# Changing a minibinder for a *Sulfitobacter* DUF1679 protein

The target is a DUF1679 domain-containing protein from *Sulfitobacter sediminilitoris*, and the sequence used may be just one domain of it.

Target sequence: MAPEAQESLAADVILLAENSNLPGRVKQTAAETSEQLRLGRWRPVQTVQHSDLWMGNIMYAPRGSAWSFSVIDWAGATVNGFPFFDFCRFCLSCSTSAHLTRRKLLRLLAALELEHDAVVPHVLCSLARMQRNLENFPEELFCEMVAQTTRFAFDLAEGVASDYRQG

The starting design was a 79-residue minibinder: MTEEELREILANKLFRKLFIGLNPDSPAYDPDAADDLDFSDSSTGEPISAEEFLRRIANGESSDLIVTLDVDEDEDLDD

This is the structural model for those sequences.
């Protein structure tokens, strides 16, 4: 990510820290993330992002001895997104067990060469870009989605850290 | 296969192949990931390439995109 792009992203992320309707932990982490971006001490990985990934946008049917899945509604998608936002939203929609969710996250972290403490900062980058592009989406609903998604991401990252130490 | 196991395998394929495997600038880039994915245009029913899929997303032409993948019951249970 180029330096101008990091500075622009930092400016988007700090707006989350300045949003009085968000939980204090979210605002504190957003401020820390924005500072690291601005100082060039941290740089996110960018990925394809669907932005509306949940079971309602996944169609499925049996196909012989396999299952065929179709992911639809890519209208909000970007090639310059960030990891973990779609993962958190998908897992929230599925009611997947915490243990299985943490195993999947560990594999994604390894594949991206990231540690567990990168999860929430990347989720905040996605949310900051979405806040910039809300148009007429109600702010209260956005803040509820932020609180839900970040709480899930915090709990998941902490669970992965704990599982790693235990073995 | 239980519904939970099916969602587990789907999540593994989806995130490793589609979201992180297609980006050539990523450490997780998988040059074979597109072979496991079928991209199509719902308005025509015609297949499109992974390159065209990504081009349409980049240009905001993404309203008719579908990505399809198959999950075999005996694959990716622990992957």
């Amino acid at each position: 990510m180029a330096p101008e792009a990091q500075e622009s992203l930092a400016a988007d992320v700090i707006l989350l820290a300045e949003n009085s309707n968000l939980p204090g932990r979210v605002k504190q982490t957003a401020a820390e993330t924005s500072e690291q971006l601005r100082l060039g001490r941290w740089r996110p990985v960018q990925t394809v992002q669907h932005s509306d990934l949940w079971m309602g946008n996944i169609m499925y049917a049996p196909r012989g001895s396999a299952w065929s899945f179709s992911v639809i509604d890519w209208a909000g998608a970007t090639v310059n997104g960030f990891p973990f936002f779609d993962f958190c939203r998908f897992c929230l929609s599925c009611s997947t067990s915490a243990h299985l969710t943490r195993r999947k996250l560990l594999r994604l972290l390894a594949a991206l060469e990231l540690e567990h403490d990168a999860v929430v900062p990347h989720v905040l980058c996605s949310l900051a870009r979405m806040q910039r592009n809300l148009e007429n989406f109600p702010e209260e609903l956005f803040c509820e989605m932020v609180a839900q998604t970040t709480r899930f991401a915090f709990d998941l990252a902490e669970g992965v850290a704990s599982d790693y130490r235990q073995g | 296969m239980t519904e939970e196991e099916l969602r587990e395998i789907l999540a593994n394929k989806l995130f490793r192949k589609l979201f992180i495997g297609l980006n050539p600038d990523s450490p997780a880039y998988d040059p074979d990931a597109a072979d496991d994915l079928d991209f199509s245009d719902s308005s025509t029913g015609e297949p499109i390439s992974a390159e065209e899929f990504l081009r349409r997303i980049a240009n905001g032409e993404s309203s008719d995109l579908i990505v399809t993948l198959d999950v075999d019951e005996d694959e990716d249970l622990d992957d």

The site combines a hydrophobic patch around the target's Phe87, Phe90 and Leu108, a strand running from Trp67 to Val71, and a loop carrying Trp74. The binder laid its first helix across the patch, paired its third strand with the target's strand, and brought its third helix against the loop.

Every structure here was predicted, and every effect was computed from the modelled interface rather than measured.

## Round 1: D79E

With D79E, the binder was predicted to bind about as strongly as the starting design. The binder's last residue only grazed the target's Arg107, whether it was Asp or Glu. Keeping the charge while adding a methylene created no new contact, and the change was left behind.

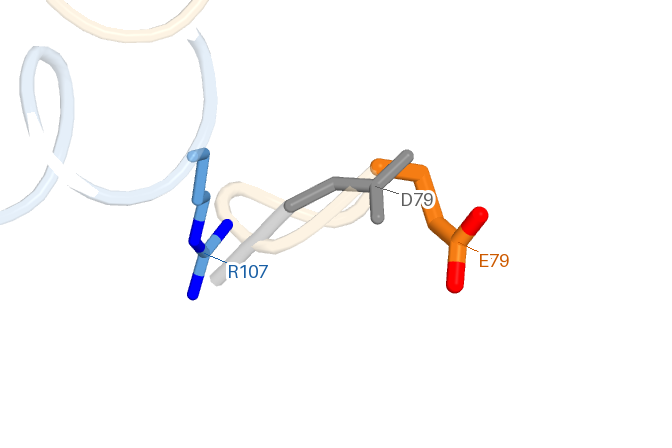
D79E beside the target's Arg107, with the old side chain in gray, the new one in orange and the target in blue. Only one of the repeated predictions is pictured each time, with dashes for its possible hydrogen bonds; some don't hold up in repeat predictions, and the text doesn't count them.

## Round 2: I20V

After I20V, predicted binding stayed about level. In the binder's first helix, Ile20 had rested against the target's Thr47 and Leu112, while the shorter Val reached only Leu112. The extra carbon apparently mattered little, and the starting design remained the best so far.

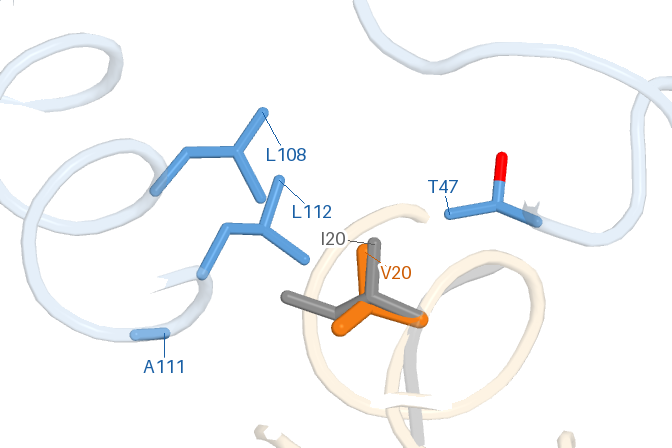
I20V with the target's Thr47, Leu108, Ala111 and Leu112.

## Round 3: A11L

A11L made little difference to predicted binding. Ala11, in the binder's first helix, had met the target's Phe90, and Leu extended to Phe87, Cys91 and Lys104 as well. However, the binder's Phe15 lost contact with that same Phe90, which may have offset the gain. The change was not kept.

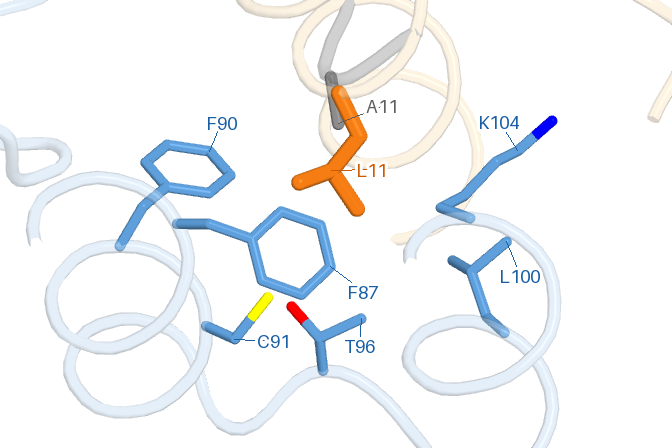
A11L among the target's Phe87, Phe90, Cys91, Leu100 and Lys104.

## Round 4: R7K+E8N+N12H+N23S

The binder carrying R7K+E8N+N12H+N23S was predicted to bind more strongly than the starting design. In its first helix, Lys7 kept the old arginine's contacts with the target's Met55 and Cys94. Asn8 hydrogen-bonded to the target's Lys104, where Glu had simply lain against Leu100 and Lys104, while His12 drew back from that lysine.

In the binder's following loop, Ser23 traded a hydrogen bond to the target's Gln46 backbone for one to the Val48 backbone, and also touched Thr47. Better-placed polar groups may have helped, but no single change could be credited. All four were carried forward.

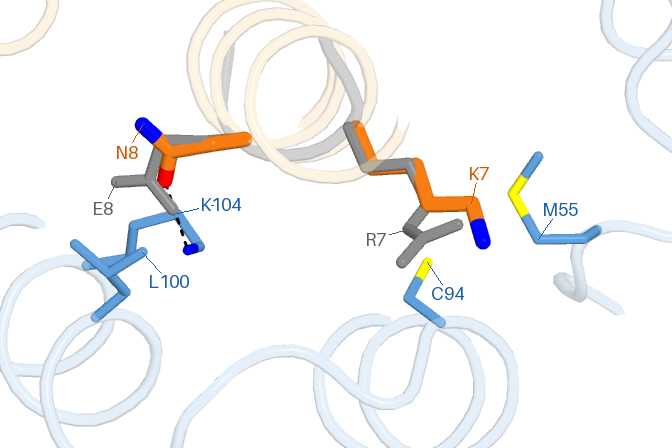
R7K+E8N with the target's Met55, Cys94, Leu100 and Lys104.

## Round 5: A11L

When A11L was made in this new background, predicted binding improved. The binder's Ala11 had touched the target's Phe90 and Lys104, and Leu added Leu100. The binder's Asn8 also gained contact with the target's Leu100 and hydrogen bonds to Arg103 and Lys104.

Leucine suits a helix and probably filled hydrophobic space that alanine had left open. Unlike in round 3, the binder's Phe15 kept its contact with the target's Phe90, so the value of the change seemed to depend on its surroundings. Leu11 joined the best design so far.

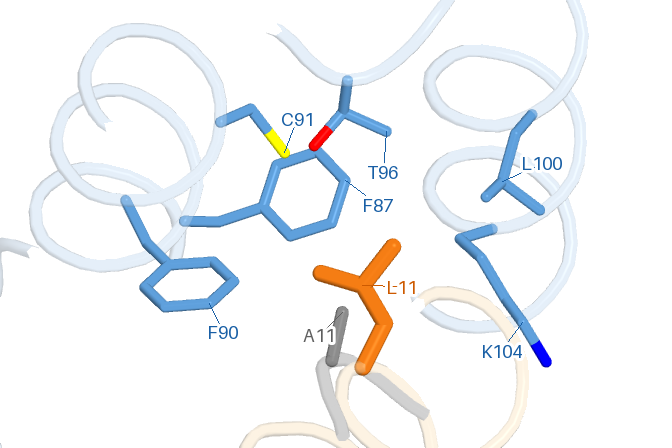
A11L with the target's Phe90, Leu100, Lys104 and nearby residues.

## Round 6: R16L

R16L left the binder's expected affinity about where it was. In the binder's first helix, Arg16 had leaned on the target's Ala111, whereas Leu turned to Leu108. Exchanging one nonpolar contact for another brought no evident benefit, and Arg16 stayed.

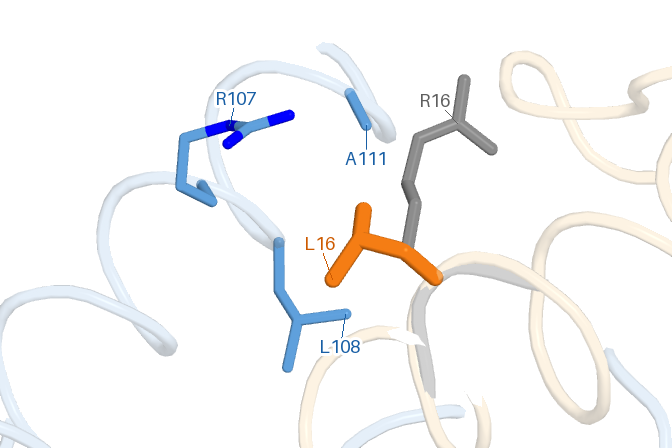
R16L near the target's Arg107, Leu108 and Ala111.

## Round 7: K7E+F15M+I57Y+L69Q

With K7E+F15M+I57Y+L69Q, the binder was predicted to bind far more weakly than the best design so far. Its Glu7 lacked lysine's hydrogen bond to the target's Cys94 backbone. Met15 lost the target's Leu53 and Phe90, both of which the broad Phe ring had reached.

In the binder's third helix, Tyr57 gained a hydrogen bond to the target's Trp74 backbone but gave up Thr78 and Val79. The binder's polar Gln69 preserved strand pairing without leucine's side-chain contact with the target's Phe69. Thinner hydrophobic coverage was a plausible cause, though the blame could not be divided. The set was discarded.

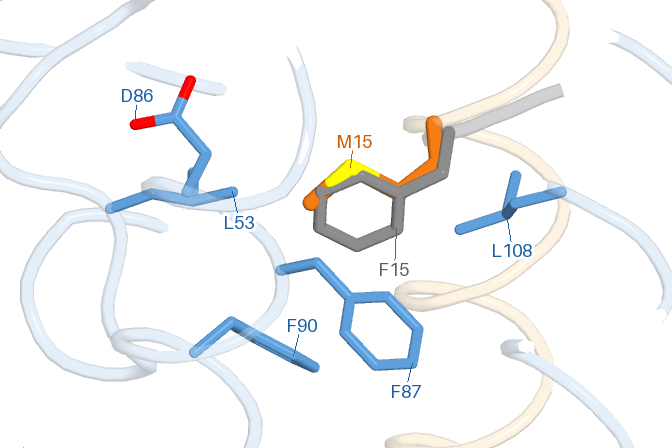
F15M with the target's Leu53, Asp86, Phe87, Phe90 and Leu108.

## Round 8: D72E

Following D72E, modelled binding was essentially unchanged. In the loop after the binder's third strand, both Asp and Glu sat against the target's Ala66. The longer acid found no charged partner, and it was not adopted.

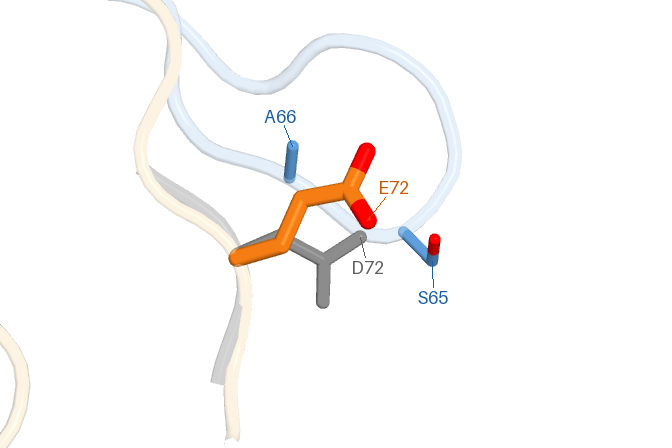
D72E beside the target's Ser65 and Ala66.

## Round 9: L6I+I20A+L69F+D70I

L6I+I20A+L69F+D70I had little net effect on predicted binding. The binder's residue 6 moved from the target's Trp67 and Phe69 to Tyr60, and Ala20 only skimmed the residues that Ile had covered. The binder's Phe69 retained strand pairing, while Ile70 exchanged a salt bridge with the target's Arg63 for contact with Ser68.

The binder's Met1 and Ile9 picked up the target's Trp67 and Phe69, respectively, perhaps compensating for the losses. None of these changes was retained.

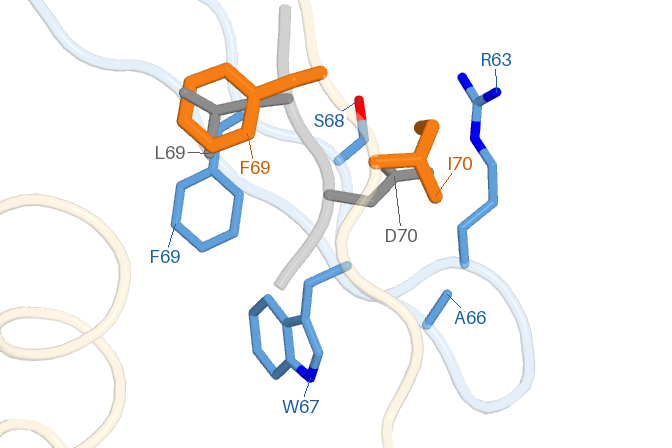
D70I+L69F along the target's Arg63, Trp67, Ser68 and Phe69.

## Round 10: L10Y+P27L+V71Y+D72I

The binder with L10Y+P27L+V71Y+D72I was expected to bind much more weakly than the best design so far. In its first helix, Tyr10 kept the target's Phe69 but lost Phe90. In its loops, Leu27 abandoned proline's contacts with the target's Val45, Leu112 and Glu113, and Ile72 came away from Ala66.

The binder's Tyr71 touched the target's Ala66, losing valine's backbone hydrogen bond with Trp67 and its contact with Phe69. Bulky rings may have disturbed the fit, and removing proline may have loosened a loop, but these effects were not separated. The set was dropped.

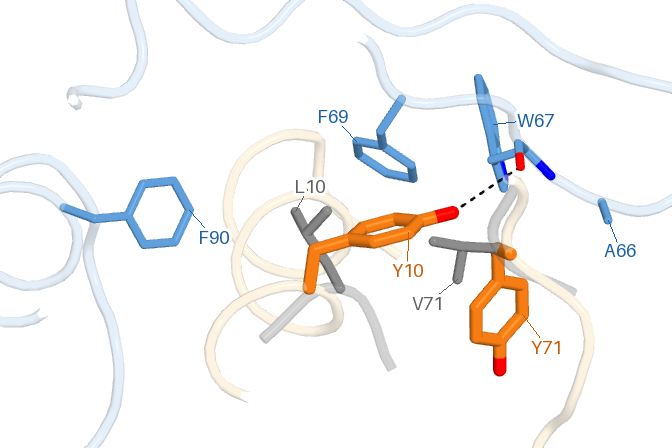
L10Y+V71Y with the target's Ala66, Trp67, Phe69 and Phe90.

## Round 11: L69F

With L69F alone, predicted binding held steady. Like Leu, the binder's new Phe lay against the target's Phe69 and paired with its backbone. Either hydrophobic side chain appeared adequate at this strand position, so Leu remained.

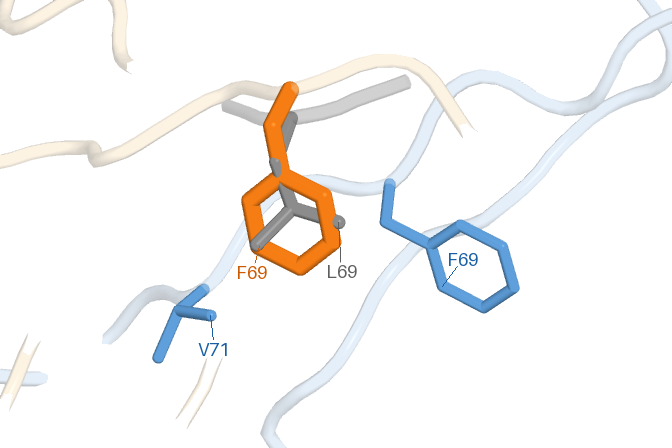
L69F facing the target's Phe69 and Val71.

## Round 12: I66V

I66V made the binder neither better nor worse to any clear degree in the prediction. In its third strand, Ile66 had been only loosely near the target, and Val settled against the target's Ile72. Both are branched residues well suited to strands, which may explain the tolerance. Val66 was not kept.

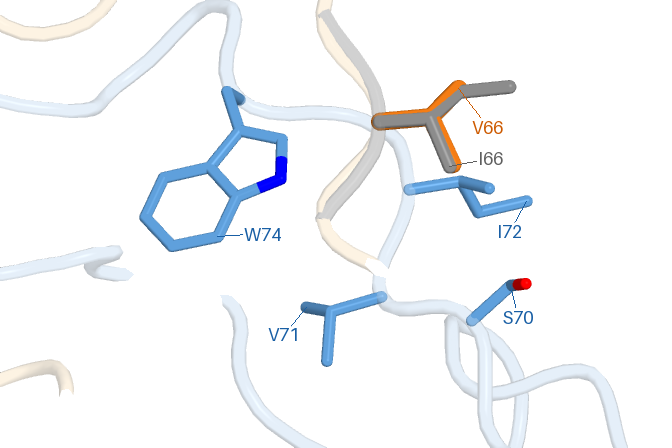
I66V with the target's Ser70, Val71, Ile72 and Trp74.

## Round 13: K7R+N8E+S23N+L69F

With K7R+N8E+S23N+L69F, the binder was predicted to bind about as strongly as the best design so far. Its Arg7 kept the hydrogen bond to the target's Cys94 backbone, and Glu8 replaced asparagine's hydrogen bonds with a salt bridge to the target's Arg103. The binder's Asn23 lost serine's bond to the target's Val48 backbone, but the binder's Phe19 formed one instead. Its Phe69 behaved as before.

This undid three of the round 4 changes, suggesting that they were not essential in this setting, with Leu11 and His12 present. The best design so far was unchanged.

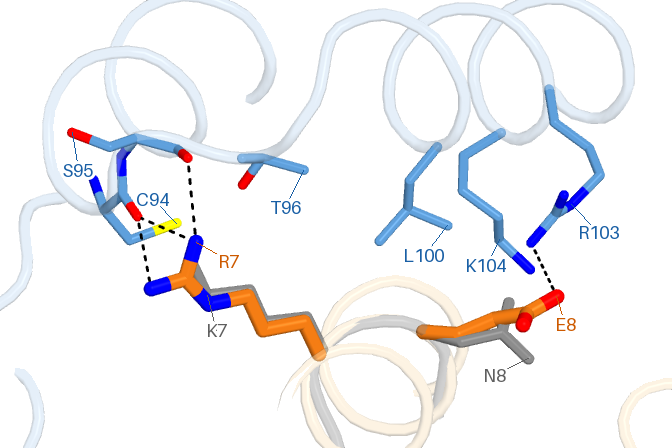
N8E+K7R with the target's Cys94, Leu100, Arg103 and Lys104.

## Round 14: K7V+I20W+I66V+L77W

After K7V+I20W+I66V+L77W, predicted binding deteriorated. The binder's Val7 gained the target's Phe90 and Thr96 but could not supply a side-chain hydrogen bond to Cys94. Trp20 spread farther than Ile, reaching the target's Pro83 and Phe84. The binder's Val66 again met the target's Ile72, and its residue 77 remained peripheral.

Added hydrophobic contact was therefore no guarantee of a gain. The binder's Asn8 lost hydrogen bonds too, but it had done so in round 9 without a net penalty, so the contacts left the cause unclear. The set was rejected.

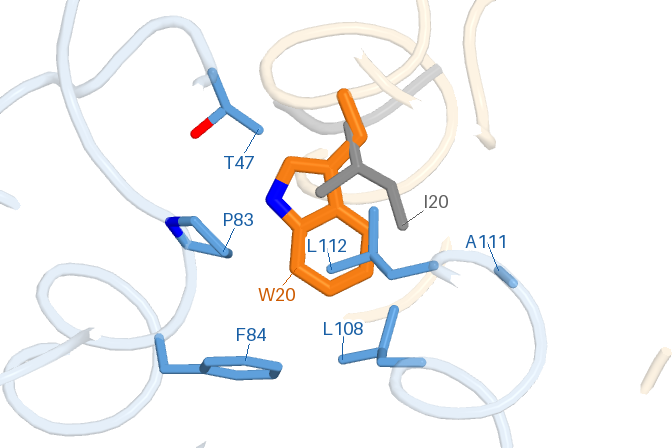
I20W among the target's Thr47, Pro83, Phe84, Leu108 and Leu112.

## Round 15: I20V

Made in the current background, I20V left expected binding much the same. The binder's Val20 held the target's Leu112 while losing Thr47 and Leu108. As in round 2, a smaller side chain seemed sufficient but offered no advantage, and Ile20 stayed.

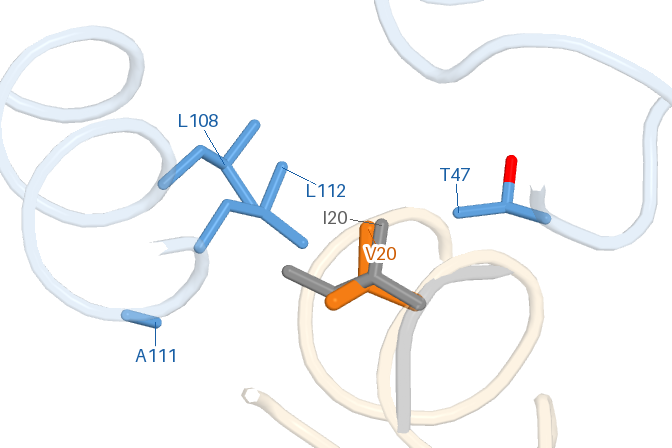
I20V beside the target's Thr47, Leu108 and Leu112.

## Round 16: T68S

With T68S, modelled affinity matched that of the best design so far. In the binder's third strand, both Thr and Ser hydrogen-bonded to the target's Ser70. The hydroxyl was preserved and the methyl group appeared dispensable, but the change was not carried forward.

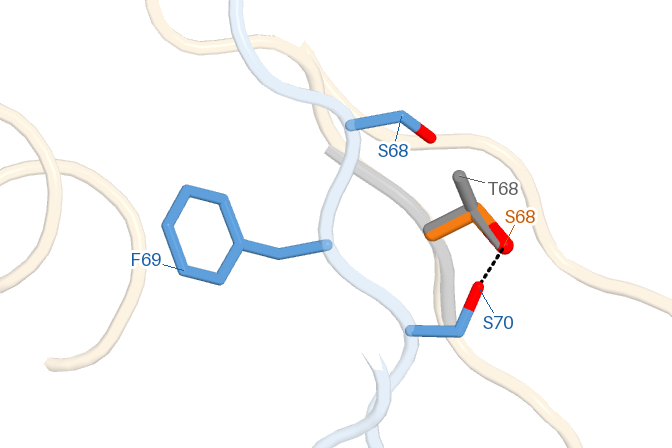
T68S opposite the target's Ser68, Phe69 and Ser70.

## Round 17: E4I+F15P+F53L+I57V

Under E4I+F15P+F53L+I57V, predicted binding weakened. The binder's Ile4 lost glutamate's hydrogen bond to the target's Ser97 and its contact with Leu100. Pro15 retained only the target's Phe87 and Leu108, and proline, lacking a backbone NH, may also have strained the binder's first helix.

In the binder's third helix, the smaller Leu53 and Val57 both lost the target's Trp74. The hydrophobic patch and the tryptophan were thus uncovered in part at the same time, and either could have mattered. These changes were set aside.

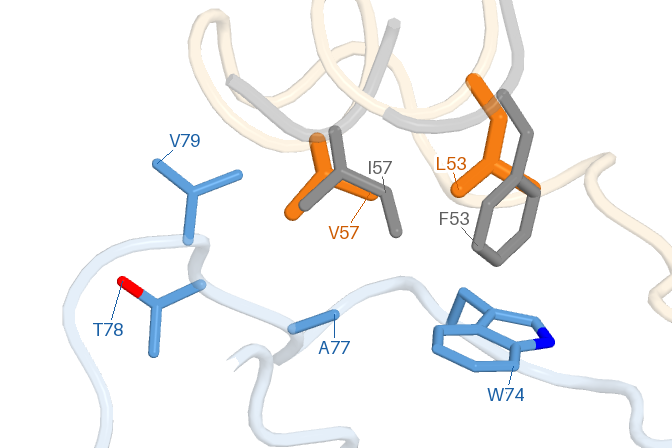
I57V+F53L with the target's Trp74, Ala77, Thr78 and Val79.

## Round 18: S62I

S62I did not appreciably alter predicted binding. The binder's loop residue Ser62 had touched the target's Trp74 and hydrogen-bonded to its backbone. Ile gave up that bond while adding contact with the target's Ala75, apparently an even trade. Ser62 was retained.

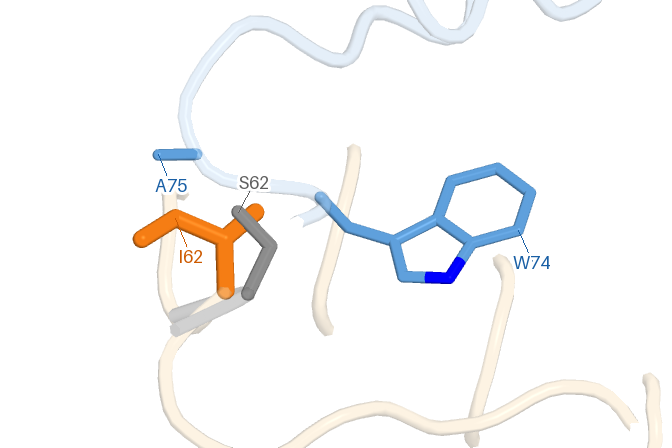
S62I against the target's Trp74 and Ala75.

## The final design and the target's preferences

The best design overall came from round 5 and carried R7K+E8N+A11L+N12H+N23S. It was predicted to bind better than the starting design, with a confidently modelled interface.

Final sequence: MTEEELKNILLHKLFRKLFIGLSPDSPAYDPDAADDLDFSDSSTGEPISAEEFLRRIANGESSDLIVTLDVDEDEDLDD

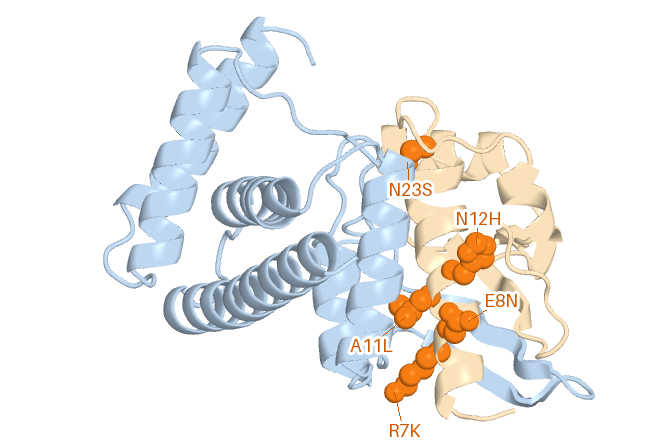
The final complex, with the target in pale blue, the binder in pale orange and the side chains that differ from the start as orange spheres.

The predictions favor a binder helix that fills the target's hydrophobic patch, with Leu10, Leu11 and Phe15 around the target's Phe90. Leu11 was the only change to improve predicted binding alone, and only in one of two backgrounds. The best models also enclosed the target's Trp74 with the binder's Leu18, Phe19, Phe53, Ile57, Leu65 and Val67, and paired the binder's residues 67, 69 and 71 with the target's strand. Leu or Phe served at binder position 69.

The rim allowed more freedom. The predictions accepted Lys or Arg at binder position 7, near the target's Cys94 backbone, and Asn or Glu at position 8, near the target's Arg103. They also tolerated Ile or Val at binder position 20, Thr or Ser at 68, and either acid at 72 and 79.

The predictions argue against combinations that replace the binder's Phe15 or Pro27, shrink the side chains around the target's Trp74, make binder position 69 polar, or put large rings at binder positions 10, 20, 57 and 71. Each of these appeared only alongside other changes, so their individual costs remain uncertain.